# Reshaping a nanobody against a bacterial lipase

A surface made mostly of loops, with charged groups beside hydrophobic ones, poses a chemical problem: a binder must cover the greasy side chains while compensating any polar group it cuts off from water. The site considered here, on Lipase 1 from Erwiniaceae, is such a surface, bordered by a helix.

The target sequence, possibly one domain of the protein: MKPLHAQYLFCCATLSLLSPLPAMAWSDLTVFGDSLSDGGNVGRFTYDGATHPLYDEIVAQSLGDNLRPSSQGGSNYAEGGAVAVPAINPLFNTQDQLDSYLAARGGRADSDGLYIHWIGGNDLAAAALAPPRCPADSG

The starting nanobody (VHH): DVQLVESGGGLVQPGGSLRLSCAASESSLGKYRMAWYRQGPGEQRELVAVINPDLLTGYADSVKGRFTISRDNAKNMVYLLMSNLRPEDTAVYYCNRIGFGPWGQGTQVTVSS

Structure prediction before any mutation:
């Protein structure tokens, strides 16, 4: 009798993934950065103050998203003056922004999210100054 | 979410002093960067002072040397001592964790001769 492999008839149907949500959709846009990206957590750093959209807000709009500062319940965590390296500015850095994002999400990043990290300008400005003790500069 | 209540605002003359308080009722503030913000009439809300969990502080240039942020983690409180007040300091002052909402009602500070 050789029907022993007959019991494997459905074993290969297991891998199928179910109904994936639309494969091309992102759940949300999340932004980390400095004054170039800050939508209002520290301030808005546009030429004319608050009236013109920032680049990340324009990107969000093109994706069908409404990017708002995290302080207003949105997903823009950027903060004017922020640096990439916390030792350069322990008060304003992207590590703290990431920690805020994770805290708002119960410790779990959104695996379906789209993310922008645009940082480093204030780190470079700090490196160019004679005394490295200067406060972080906005971008 | 953390609920924050600001208090201590009022009417003062130029050169006067006020101490603002920020209380949280349900969650420890000790692990967060805490900040005071202000919003003047017709203006955007702006950061005034920040204090991190290690008690390092930072200030907007417009208030350096006049304002002092502090925290008392045992009482779950954050403070803003404002000295040498000027008319341009007139605003609603808000306390919050940097990068978080929602905002409280704030406390009005009016500096007027």
């Amino acid at each position: 009798m050789k029907p022993l492999h007959a019991q494997y008839l459905f074993c290969c149907a297991t891998l199928s993934l179910l109904s994936p949500l639309p494969a091309m959709a992102w759940s949300d846009l999340t932004v980390f950065g400095d004054s170039l990206s800050d939508g209002g957590n520290v301030g808005r750093f546009t030429y004319d103050g608050a009236t013109h959209p920032l680049y990340d807000e324009i990107v969000a709009q093109s994706l069908g998203d409404n990017l708002r500062p995290s302080s207003q319940g949105g997903s823009n965590y950027a903060e004017g003056g922020a640096v990439a390296v916390p030792a350069i500015n322990p008060l304003f850095n992207t590590q703290d922004q990431l920690d805020s994002y994770l805290a708002a999400r119960g410790g779990r990043a959104d695996s379906d999210g789209l993310y922008i990290h645009w940082i480093g300008g204030n780190d470079l400005a700090a490196a160019a100054l004679a005394p490295p003790r200067c406060p972080a500069d906005s971008g | 979410d953390v609920q924050l209540v600001e208090s201590g605002g009022g009417l003062v003359q130029p050169g006067g002093s006020l101490r603002l308080s920020c209380a949280a009722s349900e969650s420890s503030l000790g692990k967060y960067r805490m900040a005071w913000y202000r919003q003047g009439p017709g203006e955007q809300r702006e950061l005034v002072a920040v204090i991190n969990p290690d008690l390092l502080t930072g200030y907007a240039d417009s208030v350096k040397g006049r304002f002092t942020i502090s925290r008392d983690n045992a009482k779950n409180m954050v403070y803003l001592l404002m000295s040498n007040l000027r008319p341009e300091d007139t605003a609603v002052y808000y306390c919050n964790r940097i990068g978080f909402g929602p905002w409280g009602q704030g406390t009005q500070v009016t500096v007027s001769s």

All structures and binding effects described here come from a structure prediction model, and none from laboratory measurement. Each variant is built on and compared with the incumbent, the best design so far. Residues are numbered sequentially along each chain, without an antibody numbering scheme.

## 1. G101A

Binder Gly101 lies in CDR3, the third binding loop. Its contacts are unknown because the starting design cannot be placed reliably on the target. With alanine here, the modelled interface improves, and the variant becomes the incumbent.

Ala101 only grazes target Ser70, Ser71 and Gly73. Such light contact explains little, but alanine is less flexible than glycine and may steady the loop.

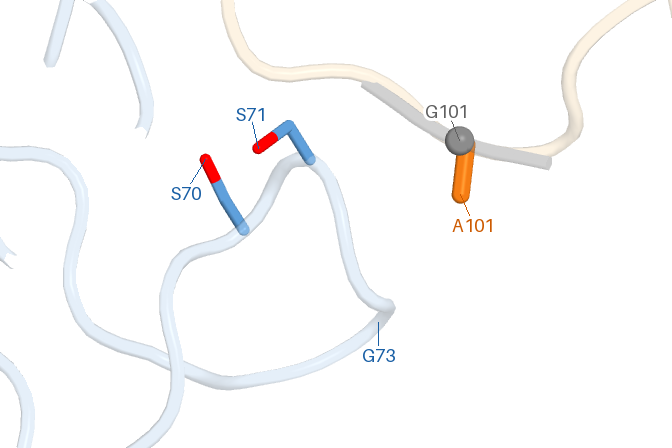
G101A beside target Ser70, Ser71 and Gly73, with the old residue in gray, the new in orange and the target in blue. These views use one predicted model apiece and draw its polar contacts as dashes; the text follows the consensus of the predictions, so the two can differ.

## 2. R33Y/G99F

Binder Arg33, in CDR1, forms salt bridges with target Glu79 and Asp96 and a hydrogen bond to the backbone of target Leu91. Binder Gly99, in CDR3, hydrogen-bonds through its backbone to target Ser70. Predicted affinity decreases sharply when both become aromatic.

No dependable binding geometry emerges. Tyrosine cannot supply arginine's charge, and phenylalanine may crowd the loop, so either could be responsible.

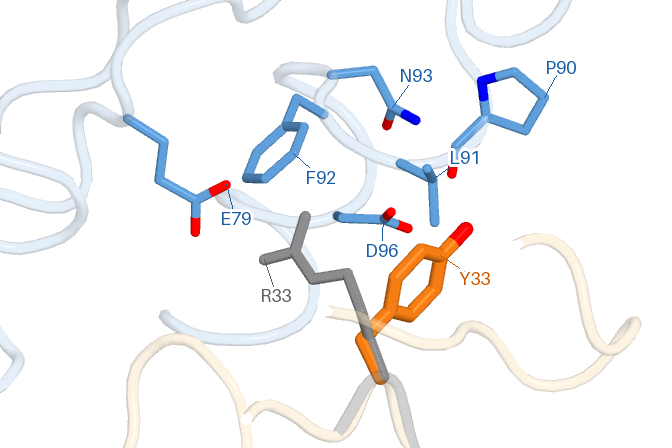
R33Y laid onto the incumbent's pose, near target Glu79, Leu91 and Asp96.

## 3. L56W/G99H

Tryptophan replaces CDR2 Leu56, which rests against target Pro90 and Leu91, while histidine replaces Gly99, the partner of target Ser70. The modelled interface deteriorates severely.

The nanobody's position becomes uncertain. Both replacements add bulky rings, which may not fit.

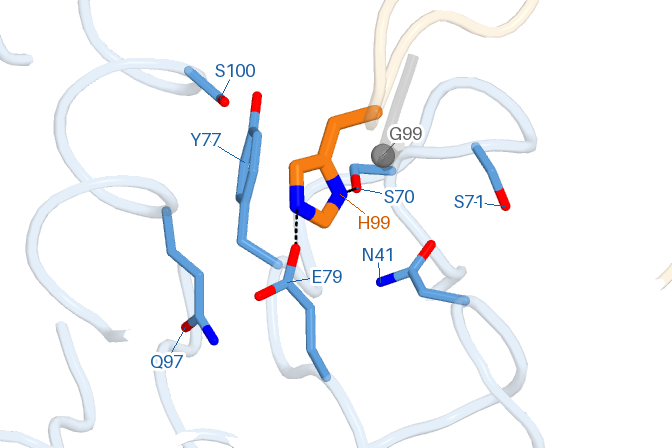
G99H among target residues including Asn41, Ser70 and Glu79.

## 4. R33N/G99Y

Asparagine takes the place of the binder's salt-bridging Arg33, and tyrosine that of Gly99 beside target Ser70. This pair is expected to reduce affinity greatly.

With no trustworthy complex, the cause must be inferred: asparagine is short and neutral, and tyrosine demands room that glycine does not.

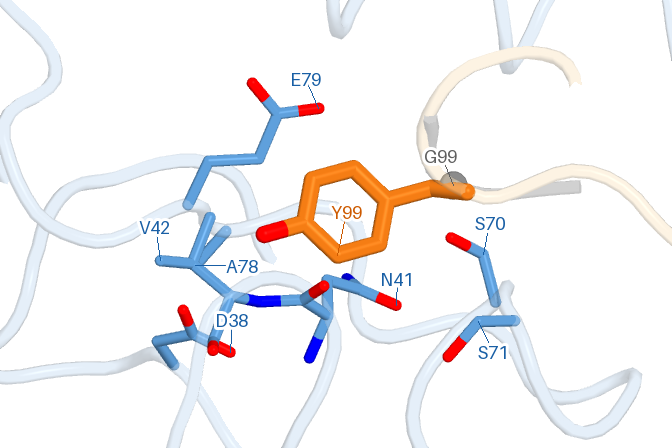
G99Y superimposed on the incumbent's pose, near target Asn41, Ser70 and Glu79.

## 5. R33N/N52Y

The same replacement of Arg33 now accompanies tyrosine at CDR2 Asn52, which lies against target Leu91. A large decrease in predicted affinity follows.

The binding mode is unresolved even with Gly99 intact. That strengthens the suspicion that Arg33 matters, although Tyr52 may do its own damage.

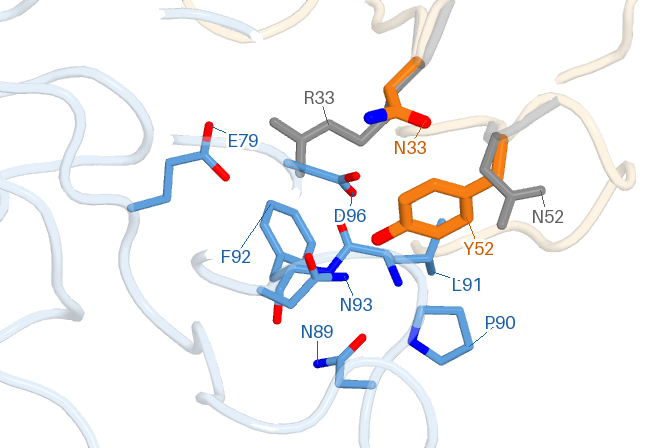
R33N/N52Y laid onto the incumbent's pose, near target Glu79, Pro90, Leu91 and Asp96.

## 6. F100V/A101D

In CDR3, binder Phe100 leans on Ser100 of the target helix, and binder Ala101 brushes target Ser70, Ser71 and Gly73. With valine and aspartate in their places, the modelled interface deteriorates markedly.

New contacts cannot be assigned. Valine may fit poorly against the helix, and aspartate brings a charge that could be costly to bury.

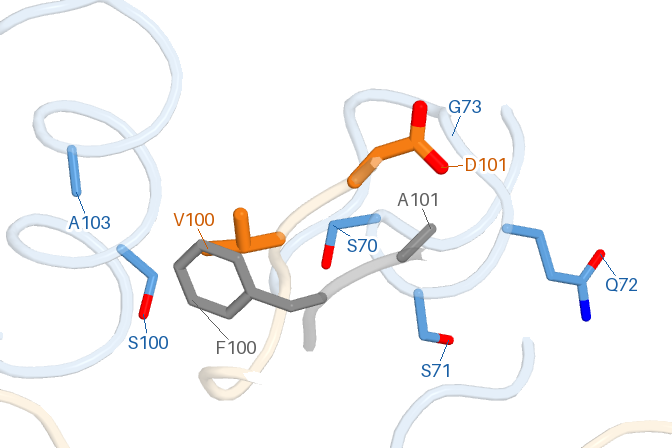
F100V/A101D with target Ser70 through Gly73, Ser100 and Ala103.

## 7. F100N

Only binder Phe100 changes, exchanging the ring that meets target Ser100 for a small amide. Predicted affinity decreases steeply.

The variant has no settled placement. Because this replacement stands alone, it suggests that binder position 100 needs hydrophobic character, size or both.

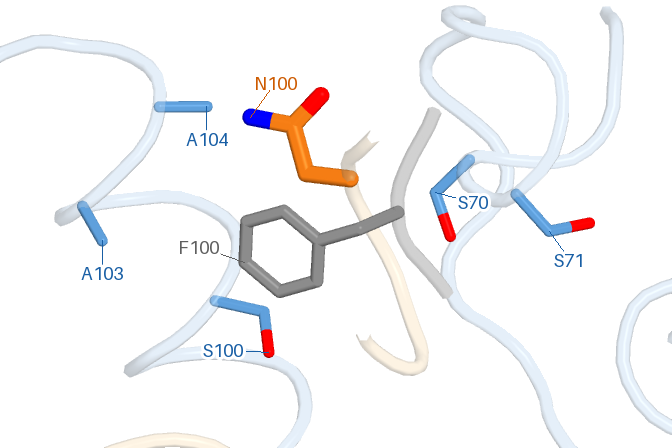
F100N near target Ser70, Ser71, Ser100, Ala103 and Ala104.

## 8. R33Q/T57V

Glutamine replaces binder Arg33, the partner of target Glu79 and Asp96, and valine replaces CDR2 Thr57, which skims target Leu91. The combination is expected to reduce affinity substantially.

No reliable arrangement is found. Glutamine can hydrogen-bond but cannot form a salt bridge, making lost charge a plausible cause, though Val57 may contribute.

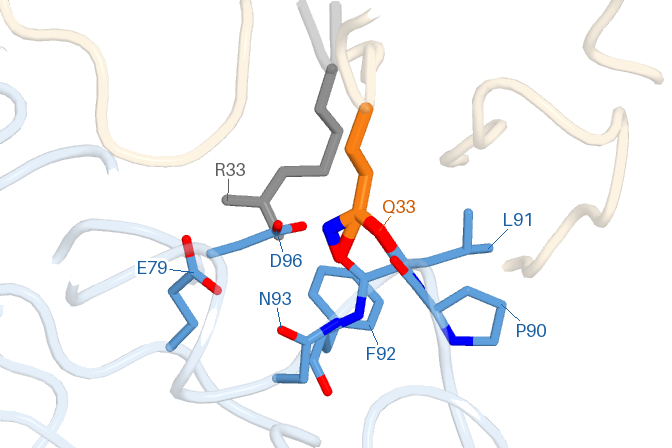
R33Q with target residues including Glu79, Leu91 and Asp96.

## 9. R33L/F100Y

Binder Arg33, facing the two target acids, becomes leucine, and binder Phe100, against the helix, gains a hydroxyl. The modelled interface deteriorates badly.

The complex is too uncertain to inspect. Leucine offers the acids no partner, and every variant lacking Arg33 has fared poorly, though always with a second replacement.

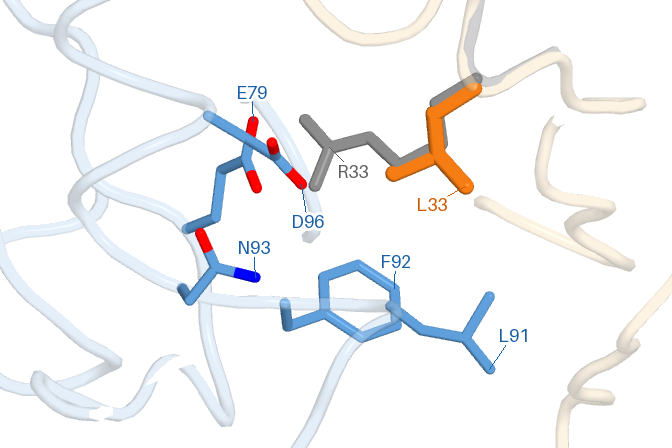
R33L overlaid on the incumbent's pose, near target Glu79, Leu91, Phe92 and Asp96.

## 10. L56Y/A101G

Tyrosine replaces binder Leu56 over target Pro90 and Leu91, while binder Ala101, near target Ser71, reverts to glycine. Predicted affinity decreases, so the G101A design remains the incumbent.

The binding geometry is again unclear. Undoing the helpful alanine could account for this, leaving the effect of tyrosine unknown.

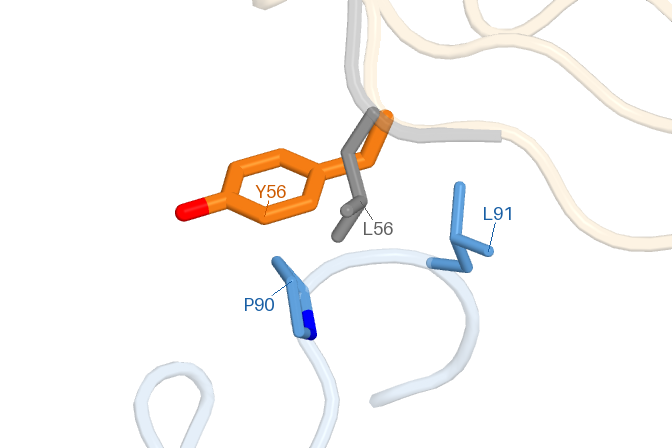
L56Y beside target Pro90 and Leu91.

## 11. G99S/F100M

Serine replaces binder Gly99, whose backbone bonds to target Ser70, and methionine replaces binder Phe100 against target Ser100. Predicted affinity increases greatly, and both replacements join Ala101 in the new incumbent.

Ser99 keeps the backbone bond, nestles against target Asn41 and Glu79, and hydrogen-bonds to that glutamate. Met100 contacts both Ser100 and Ala104 of the target. Elsewhere, binder Arg33 loses its salt bridge to target Asp96, and binder Leu47 and Leu56 lose their packing against target Val42 and Leu91, respectively. A small hydroxyl near the acid and a flexible chain along the helix seem to outweigh these losses, but their shares cannot be separated.

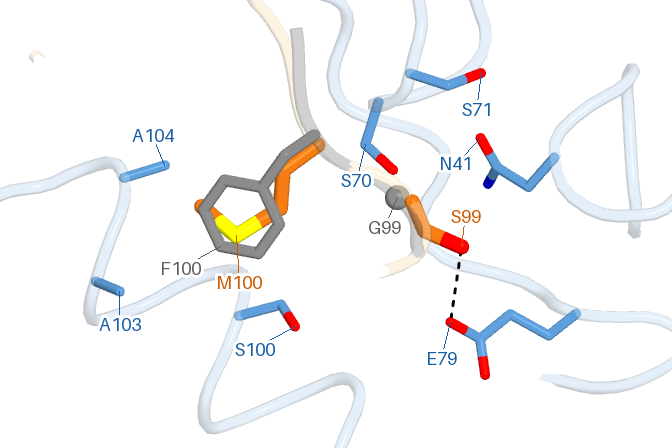
G99S/F100M with target residues including Asn41, Ser70, Glu79, Ser100 and Ala104.

## 12. M100F/A101G

Binder Met100, on target Ser100 and Ala104, and Ala101, lightly touching target Ser70 through Gly73, return to their starting identities. The modelled interface deteriorates strongly.

Phe100 retains only target Ser100, and Gly101 grazes target Ser70 and Ser71. Binder Ser99 loses its packing against target Asn41 and Glu79, as does binder Arg33 against target Asp96. Binder Tyr37, Leu56 and Ile98 gain contacts, evidently without compensating. Still, this variant differs from the start only by Ser99 and has a defined pose, suggesting that the serine helps position the nanobody.

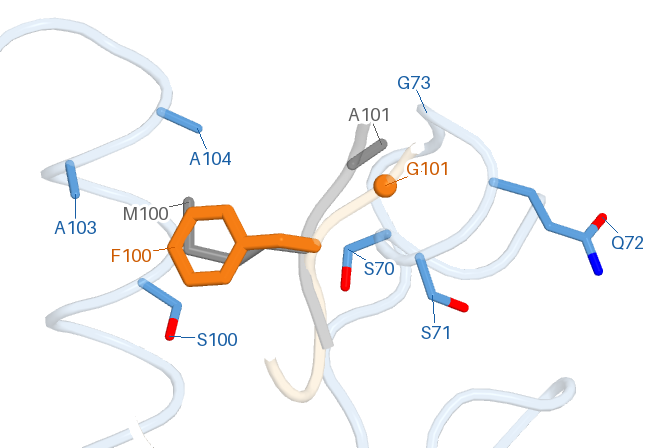
M100F/A101G near target Ser70 through Gly73, Ser100 and Ala104.

## 13. M100V/A101L

Valine now replaces binder Met100 at the helix, and leucine replaces Ala101 beside the target's Ser70 loop. Together they are expected to reduce affinity considerably.

Val100 only skims target Ser70, Ser71 and Ser100, and Leu101 just reaches target Ser71. Binder Tyr37, Leu47 and Ile98 gain contacts, while Arg33 and Ser99 lose packing against target Asp96 and Glu79, respectively. A shorter side chain followed by a larger one may seat CDR3 differently.

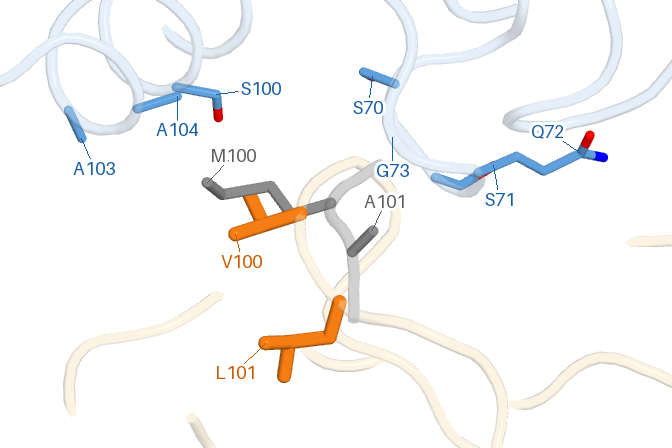
M100V/A101L with target Ser70 through Gly73, Ser100, Ala103 and Ala104.

## 14. L56V/I98V

Binder Leu56 now rests on target Pro90, and CDR3 Ile98 lightly touches target Glu79, Phe92 and Ser100. When both shrink to valine, the modelled interface improves, making this variant the incumbent.

Val56 meets both Pro90 and Leu91 of the target, while Val98 keeps the same faint contacts. A snugger fit at position 56 is a plausible explanation, but neither replacement is tested alone.

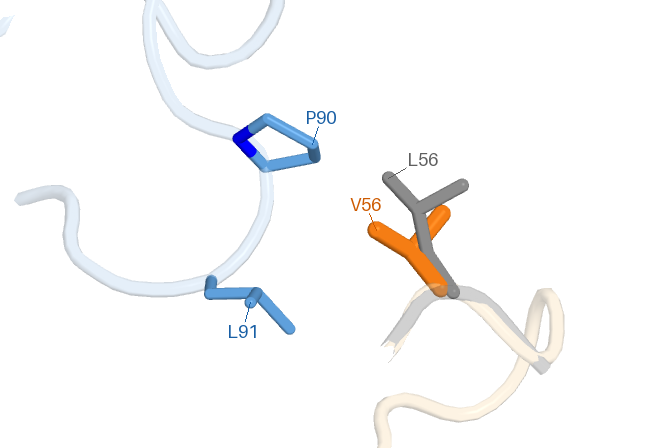
L56V beside target Pro90 and Leu91.

## 15. M100L

Leucine replaces binder Met100, which lies against target Ser100 and Ala104. Predicted affinity is essentially unchanged, and the incumbent keeps methionine.

Leu100 packs against target Ser100 alone, so the Ala104 contact appears dispensable. What leucine and methionine share, a fairly long aliphatic side chain, probably matters more.

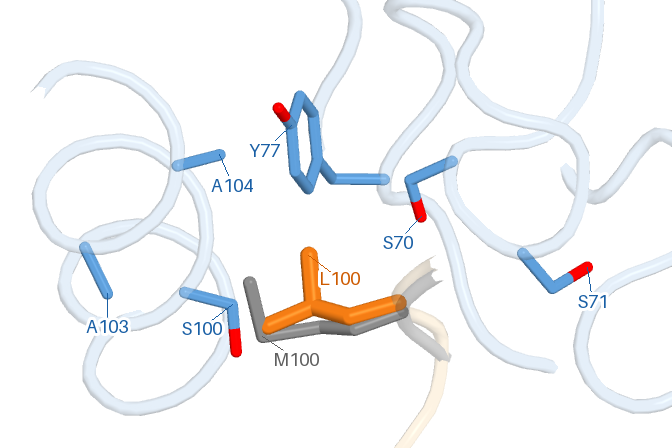
M100L near target residues including Tyr77, Ser100 and Ala104.

## What this target wants from a binder

The best design is variant 14, carrying L56V/I98V/G99S/F100M/G101A. Its interface is confidently modelled, and its predicted affinity is far above that of the start.

Its sequence: DVQLVESGGGLVQPGGSLRLSCAASESSLGKYRMAWYRQGPGEQRELVAVINPDLVTGYADSVKGRFTISRDNAKNMVYLLMSNLRPEDTAVYYCNRVSMAPWGQGTQVTVSS

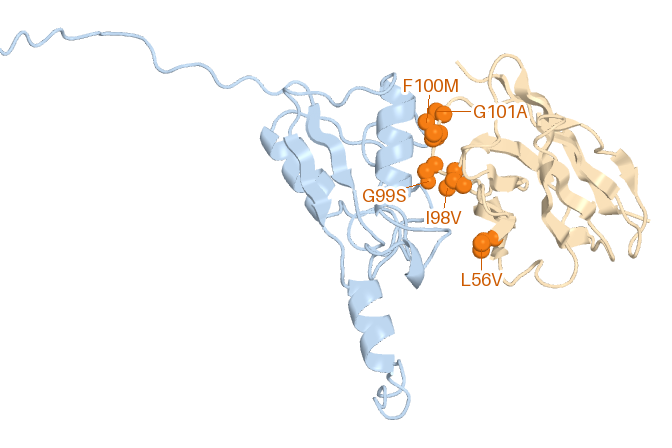
The final complex, with the target in pale blue, the binder in pale orange and the side chains changed from the start as orange spheres.

The predictions favor polar partners for target Glu79: a salt bridge from binder Arg33 and a hydrogen bond from the small Ser99. Further hydrogen bonds link binder Ser99 to target Ser70 and Ser71, and binder Arg33, Asn52 and Trp103 to the target backbone at Leu91, Pro90 and Ser71, respectively.

They also favor moderate hydrophobic side chains around these bonds. Binder Leu47, Val50 and Val56 cover the target patch from Pro90 to Phe92. The target helix suits methionine or leucine at binder position 100, with binder Tyr32 against target Ala103, and alanine is preferred to glycine at binder position 101.

The predictions discourage asparagine at binder position 100. On the weaker evidence of paired replacements, they also argue against removing Arg33, placing rings at binder positions 52, 56 or 99, using valine or aromatics at 100, and putting aspartate or leucine at 101.